The target is a tail assembly chaperone from Jesfedecavirus, or possibly one domain of it.

Target sequence: MKLSDIALKTKEVEFSFPLFENFKVKLTYISKPEEAKLRQEAMVVKVDEKADLPYQEFDQDKFSELLASKVVTGWSGLTYEILSNLMVIDDSGIEDMSEEVPYSPENAVTLIKYSKHFDAWVGANLIKIGGFRTKREKSPVQES

Starting binder sequence: QDLEDKILDYMQAIFRNILFKDDDDDDDDDDDEDERIEKFAEQSEKVIEVLLALRILQRALSQ

In silico complex, binder last:
Amino acid sequence: MKLSDIALKTKEVEFSFPLFENFKVKLTYISKPEEAKLRQEAMVVKVDEKADLPYQEFDQDKFSELLASKVVTGWSGLTYEILSNLMVIDDSGIEDMSEEVPYSPENAVTLIKYSKHFDAWVGANLIKIGGFRTKREKSPVQES
Amino acid sequence: QDLEDKILDYMQAIFRNILFKDDDDDDDDDDDEDERIEKFAEQSEKVIEVLLALRILQRALSQ
Repeated sequence: MKLSDIALKTKEVEFSFPLFENFKVKLTYISKPEEAKLRQEAMVVKVDEKADLPYQEFDQDKFSELLASKVVTGWSGLTYEILSNLMVIDDSGIEDMSEEVPYSPENAVTLIKYSKHFDAWVGANLIKIGGFRTKREKSPVQES
Repeated sequence: QDLEDKILDYMQAIFRNILFKDDDDDDDDDDDEDERIEKFAEQSEKVIEVLLALRILQRALSQ
């Protein structure tokens, strides 16, 4: 394993979700260059129907999907019972609500999109692990 | 509830502004601001916990 591979890894921190002690979520902050890549990927080309000219527009929903798959990097202990408290679900096909929902980037995107509690909680804890602060500490460290 | 949704929407808007603020806007690099942001994040997590507890209680009472 090259040191450059290790040096490029983002910090991953595991948090216990409030009220559900066994539900643990892994959050990874992203660097400003990585964020910029996601913002560029979220730019879509649209056509101004009146002028028939292309223009680029930032797709906030696409950005949120890309971001969720990058910052929520794992979880354990998410049961369907817990999920029903975070978002509206159709549980008619679920025989055992204590069964765990497996982590996947797609499932993380869905949870972010449909659970305002989870989305807000992720935002608060990303601030706490200092993604933007780590970049600011590197950039403004001119105490010499 | 409509109030709960508004609170969560407001919090998320603030978090997105904090997380993805343009670094070119560094004309006021204040250590007190960083401490306020971290405290806001901690207090926001407690508010989220309370809102979630209320939602759980509401669902239990509705069943």

The site is mostly helical and centers on the target's Lys116 to Lys128, with nonpolar patches around its Leu19 and Phe63. The binder is a 63-residue miniprotein whose two helices are joined by an acidic loop. Every structure and binding outcome here is computed, not measured. Each candidate changes the binder and is compared with the incumbent, the best design so far.

## Positions 4 and 12

Q: In the first helix, Glu4 hydrogen-bonds to target His117, while Gln12 hydrogen-bonds to target Asp119 and rests against Ala120. What follows from Glu4 to Asn with Gln12 to Arg?

A: Predicted affinity is higher, and this becomes the incumbent. Asn4 has no stable contact, but Arg12 forms a salt bridge with Asp119. That pairing may outweigh repulsion from the target's nearby Lys116, though neither change is isolated.

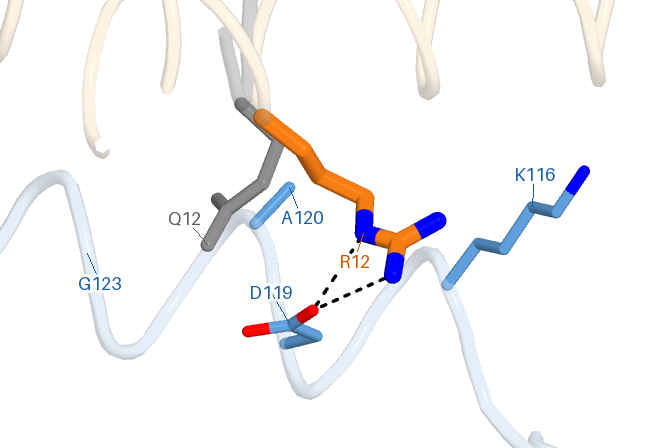
Gln12 to Arg beside Lys116, Asp119 and Ala120, with the old side chain gray, the new one orange and target residues blue. Dashes in these pictures mark polar contacts in a single prediction; the text follows the consensus of the predictions, so the two can differ.

## Position 34

Q: Asp34, early in the second helix, forms a salt bridge with target Arg133. What does Asp34 to Pro do?

A: Computed binding is about level, so the incumbent stays. Pro34 makes no lasting contact, suggesting that the bridge contributes little.

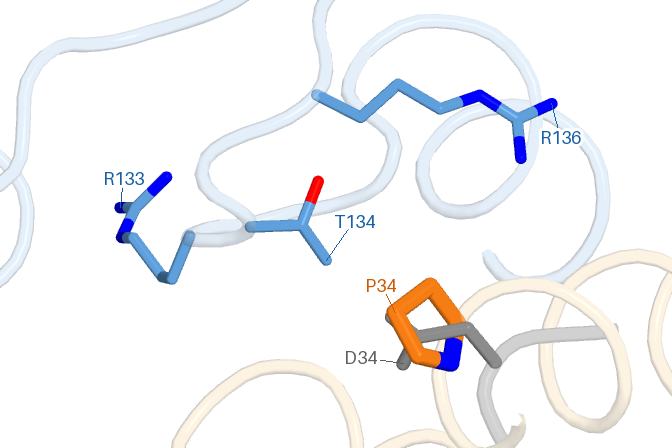
Asp34 to Pro near target Arg133, Thr134 and Arg136.

## Position 29

Q: Asp29, in the loop, has no regular target partner. Does Asp29 to Glu matter?

A: Predicted affinity hardly moves, and the change is dropped. The longer side chain reaches target Arg136, but a contact between loops may be too mobile to help.

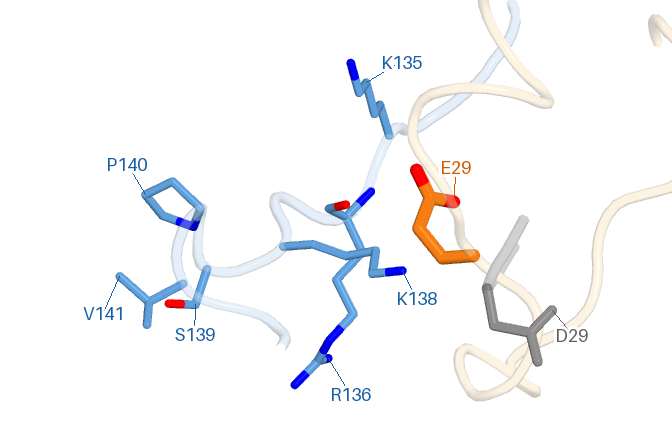
Asp29 to Glu near target Lys135, Arg136 and Lys138.

## Position 26

Q: Asp26 is another loop residue without a stable contact. How does Asp26 to Ala fare?

A: The change is computed to be neutral and is not kept. Ala26 also stays clear of the target, so this charge seems dispensable.

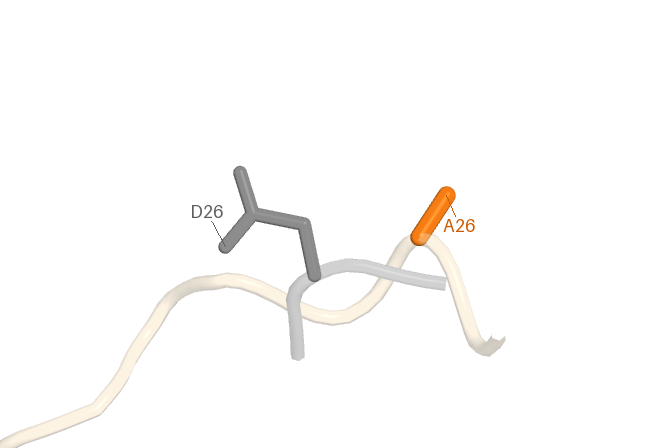
Asp26 to Ala, with the old binder laid onto the new pose and no target residue close enough to draw.

## Position 38

Q: Glu38, in the second helix, has no consistent hold on the target. What comes of Glu38 to Asp?

A: The incumbent remains, with computed binding essentially unchanged. Asp38 gains a salt bridge to target Arg133, again suggesting that pairing with this arginine is worth little.

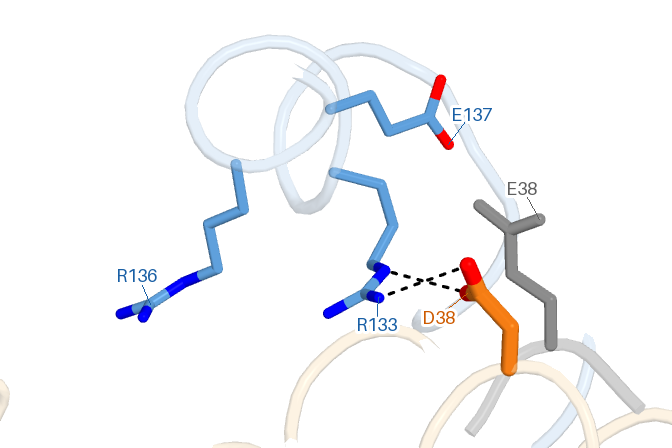
Glu38 to Asp near target Arg133, Arg136 and Glu137.

## Positions 8 and 48

Q: Leu8 lies against target Lys116 and His117, and Ile48, on the second helix, against His117, Ala120 and Trp121. What happens with Leu8 to Thr and Ile48 to Gln?

A: Predicted affinity is far lower, and the candidate is rejected. No reliable binding arrangement emerges. Both changes put polar groups into a nonpolar contact, a plausible cause, but either could be responsible.

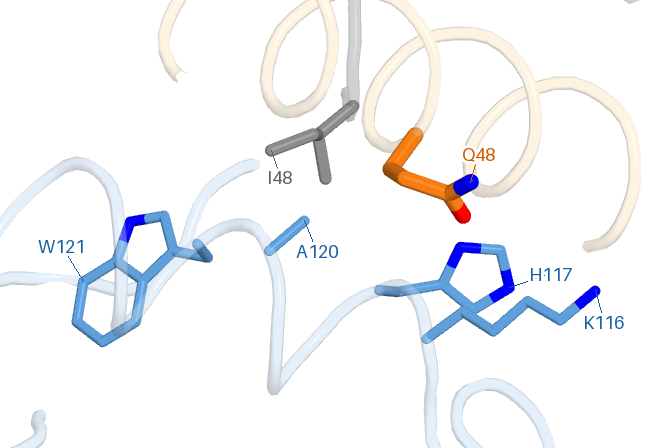
Ile48 to Gln with target Lys116, His117, Ala120 and Trp121.

## Positions 26, 48 and 49

Q: Asp26 is free of the target, Ile48 meets its central helix, and Glu49 leans on its Pro18 and Leu19. What about Asp26 to Asn, Ile48 to Tyr and Glu49 to Val?

A: Computed binding goes down sharply, leaving the incumbent in place. The model cannot place this binder with confidence. Tyrosine may be too bulky for isoleucine's space, although valine, a poorer helix former, could also contribute.

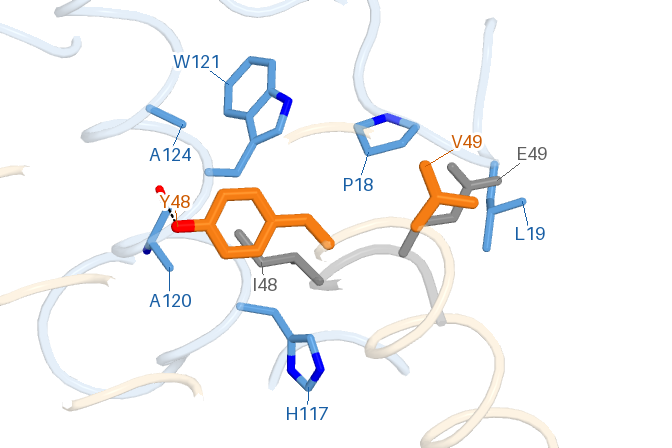
Ile48 to Tyr and Glu49 to Val with target Pro18, Leu19, His117 and Trp121.

## Positions 48 and 55

Q: Ile48 touches target His117, Ala120 and Trp121, while Arg55 hydrogen-bonds to the backbone of target Asn85. How do Ile48 to Val and Arg55 to Trp compare?

A: Predicted affinity is similar, and neither is adopted. Val48 loses Trp121, while Trp55 covers target Leu86, Met87 and His117. A smaller aliphatic residue seems tolerable at 48, though the tryptophan may be offsetting a loss.

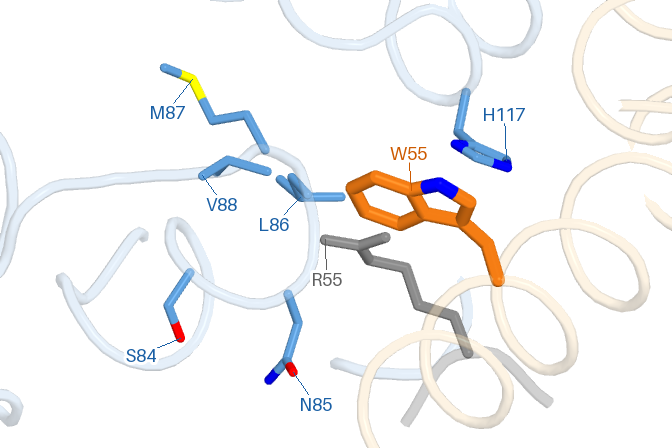
Arg55 to Trp with target Asn85, Leu86, Met87 and His117.

## Positions 12 and 37

Q: Arg12 pairs with target Asp119, and Ile37, in the second helix, rests on target Arg133. What results from Arg12 to Gln with Ile37 to Arg?

A: The pair is computed to be unfavorable and is discarded. Gln12 hydrogen-bonds to Asp119 without a charge pairing, and Arg37 only grazes target Ile127. This fits a preference for arginine at 12, but adding positive charge near the target's basic residues could also cost something.

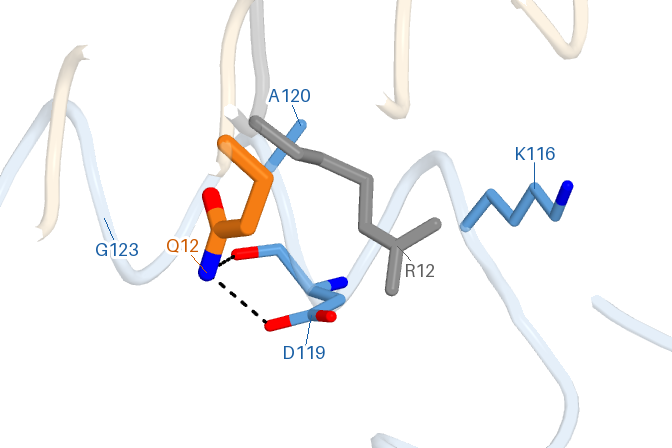
Arg12 to Gln with target Lys116, Asp119 and Ala120.

## Positions 15, 29 and 38

Q: Phe15, in the first helix, covers target Ala120, Gly123, Ala124 and Ile127, while Asp29 and Glu38 lack stable partners. What do Phe15 to Asn, Asp29 to Glu and Glu38 to Leu produce?

A: Computed binding holds about steady, as does the incumbent. Asn15 hydrogen-bonds to the backbone of Ala120, Glu29 brushes target Lys135, and Leu38 meets target Lys128 and Phe132. These contacts may make up for the lost ring.

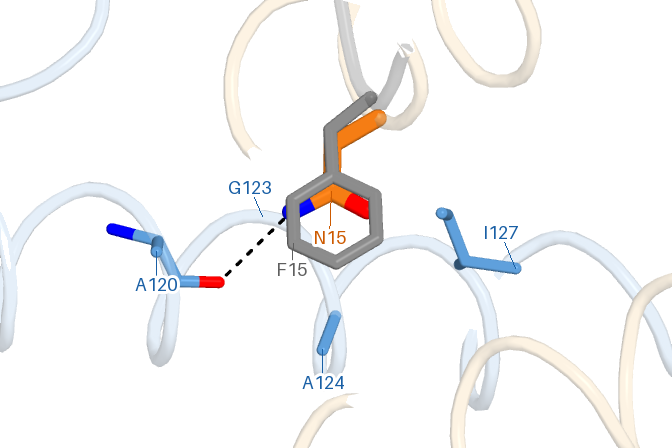
Phe15 to Asn with target Ala120, Gly123, Ala124 and Ile127.

## Positions 41 and 42

Q: In the second helix, Ala41 sits against target Ala124 and Ile127, and Glu42 lightly touches target Lys128. What is the effect of Ala41 to Arg with Glu42 to Asp?

A: Predicted affinity is lower, so both are set aside. Arg41 hydrogen-bonds to target Asn125 but leaves Ile127 and brings positive charge close to Lys128, while Asp42 loses contact. Repulsion and crowding are plausible causes.

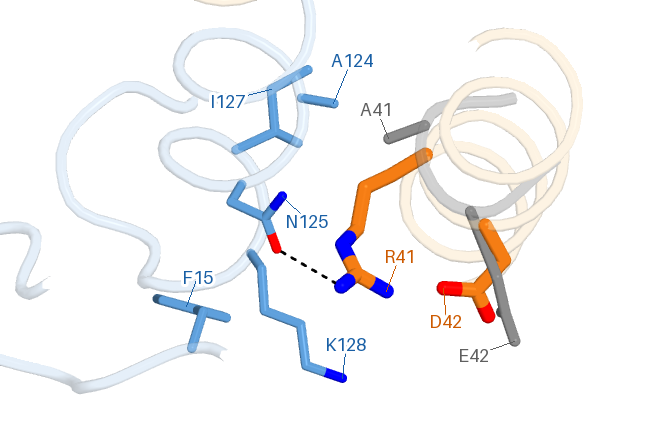
Ala41 to Arg and Glu42 to Asp with target Ala124, Asn125, Ile127 and Lys128.

## Positions 15, 20 and 49

Q: Phe15 lies on the target's central helix, Phe20 ends the first helix against target Phe63 and Leu67, and Glu49 touches target Pro18 and Leu19. What about Phe15 to Met, Phe20 to Glu and Glu49 to Asp?

A: Computed binding goes down, and the incumbent stands. Met15 and Asp49 keep the same partners, whereas Glu20 trades its nonpolar patch for a salt bridge with target Arg39. That trade may be costly, though the other changes could share the blame.

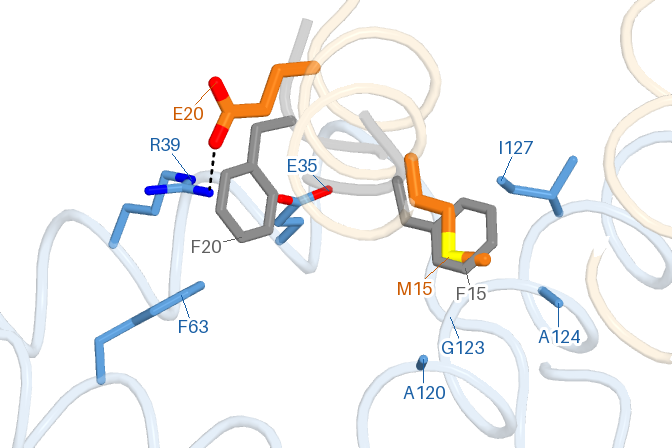
Phe15 to Met and Phe20 to Glu with target Arg39, Phe63, Ala120 and Ile127.

## Positions 15, 38 and 40

Q: Phe15 spans target Ala120 to Ile127, while Glu38 and Phe40, in the second helix, have no regular partners. How do Phe15 to Asn, Glu38 to Leu and Phe40 to Trp fare?

A: The combination is computed to be favorable and becomes the incumbent. Asn15 bonds to the Ala120 backbone, Leu38 rests on target Phe132, and Trp40 skims Ile127. Asn15 and Leu38 were neutral alongside Glu29, which hints at a role for Trp40, but its faint contact does not explain the gain.

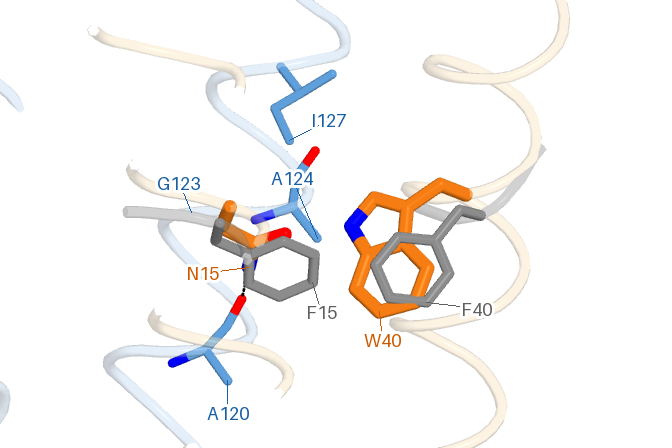
Phe15 to Asn and Phe40 to Trp with target Ala120, Gly123, Ala124 and Ile127.

## Positions 8 and 59

Q: Leu8 contacts target Lys116 and His117, and Arg59, late in the second helix, hydrogen-bonds to target Ser84 and Asn85. What follows from Leu8 to Arg with Arg59 to Pro?

A: Predicted affinity is much lower, and neither change survives. The binder's placement becomes uncertain. Arg8 could repel Lys116, while proline removes arginine's hydrogen bonds and may break the helix.

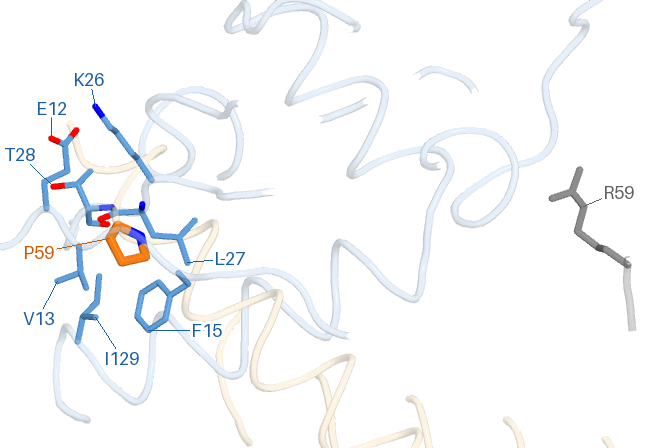
Arg59 to Pro, with the variant laid onto the earlier design's pose, near target Glu12, Val13, Phe15 and Lys26.

## Position 8

Q: Leu8 still rests on target Lys116 and His117. What does Leu8 to Ile do by itself?

A: Computed binding goes up, giving a new incumbent. Ile8 keeps both partners and adds target Ala120, while binder Asn4 now hydrogen-bonds to His117. Branching nearer the backbone probably fits this surface better while keeping the contact nonpolar.

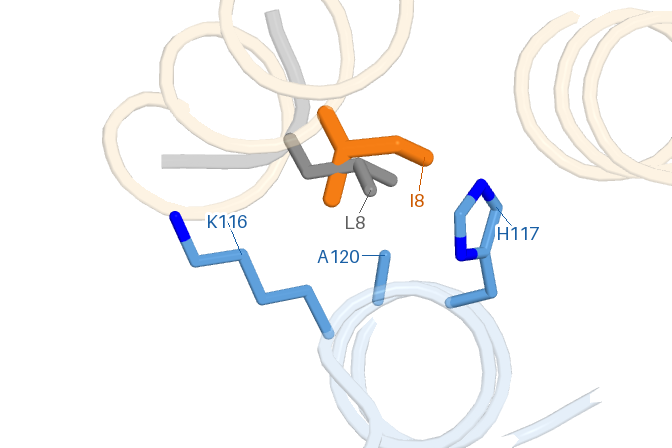
Leu8 to Ile with target Lys116, His117 and Ala120.

## Positions 11 and 29

Q: Neither Met11, in the first helix, nor Asp29 has a lasting target contact. What comes of Met11 to Ile with Asp29 to Glu?

A: Predicted affinity is higher, and both enter the incumbent. Ile11 just reaches target Ala120, Glu29 stays free, and binder Glu45 gains a hydrogen bond to target Asn125. Since Glu29 alone was neutral earlier, Ile11 is the likelier contributor, perhaps by adjusting how the helices sit.

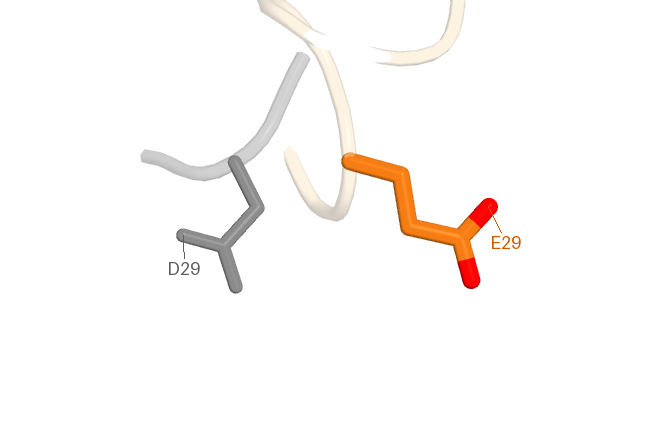
Asp29 to Glu, with no target residue close enough to draw.

## Positions 26, 31 and 32

Q: Asp26 in the loop, and Asp31 and Asp32 at the start of the second helix, lack stable target contacts. Do Asp26 to Ala, Asp31 to Glu and Asp32 to Glu matter?

A: Together they are computed to be neutral and are left out. None of the new residues engages the target, which probably explains the indifference.

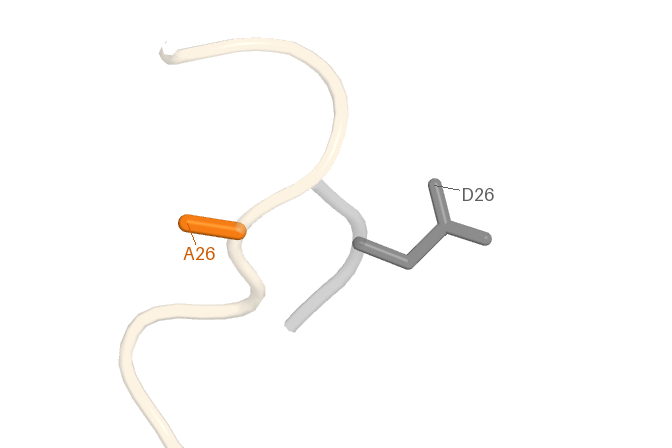
Asp26 to Ala, with the old binder laid onto the new pose and no target residue within drawing range.

## Position 15

Q: Asn15 hydrogen-bonds to the backbone of target Ala120 and touches Gly123 and Ile127. How does Asn15 to Met compare?

A: This change is computed to be unfavorable, so Asn15 stays. Met15 lies against target Ala120, Gly123 and Ala124 but gives up the hydrogen bond and Ile127. Nonpolar contact here apparently does not repay those losses.

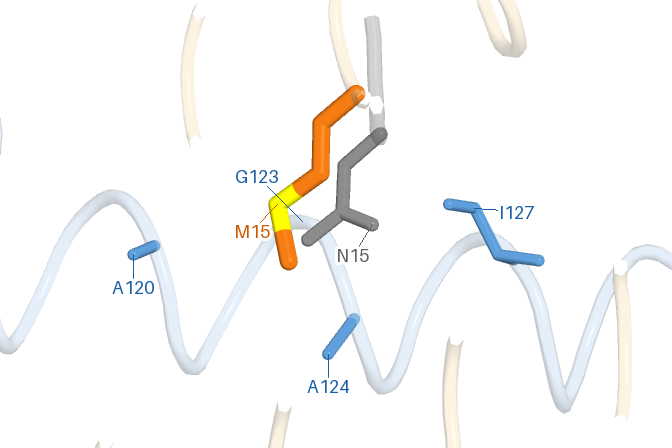
Asn15 to Met with target Ala120, Gly123, Ala124 and Ile127.

## What this target wants

The best design carries Asn4, Ile8, Ile11, Arg12, Asn15, Glu29, Leu38 and Trp40. Its interface is modelled confidently, and its predicted affinity is far higher than at the start.

Final binder sequence: QDLNDKIIDYIRAINRNILFKDDDDDDDEDDDEDERILKWAEQSEKVIEVLLALRILQRALSQ

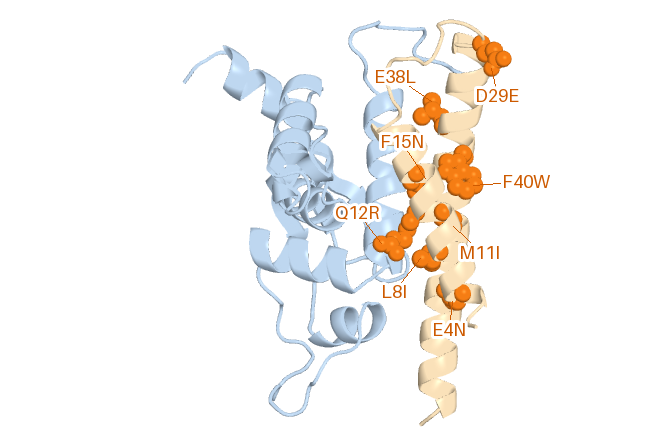
The final complex, with the target pale blue, the binder pale orange and side chains that differ from the start as orange spheres.

The predictions favor aliphatic side chains at binder positions 8 and 48, against target His117 and Ala120, with isoleucine beating leucine at 8. They favor arginine at 12, opposite target Asp119, and asparagine over methionine at 15, where it bonds to the target's backbone. Less directly, they support a small residue at 41, phenylalanine at 20 against target Phe63 and Leu67, and Ile11 and Trp40.

The modelled interface also uses binder Asp9, Arg16 and Glu45 to pair with target Lys116, Asp119 and Lys128, and binder Leu19, Leu52 and Ile56 for nonpolar contact, though none was varied.

The predictions argue against polar or charged residues at 8, polar or bulky ones at 48, an acid at 20, arginine at 41 and proline at 59, although each was tried only alongside other changes. Adjusting the acidic loop or adding a salt bridge to target Arg133 brings little predicted benefit.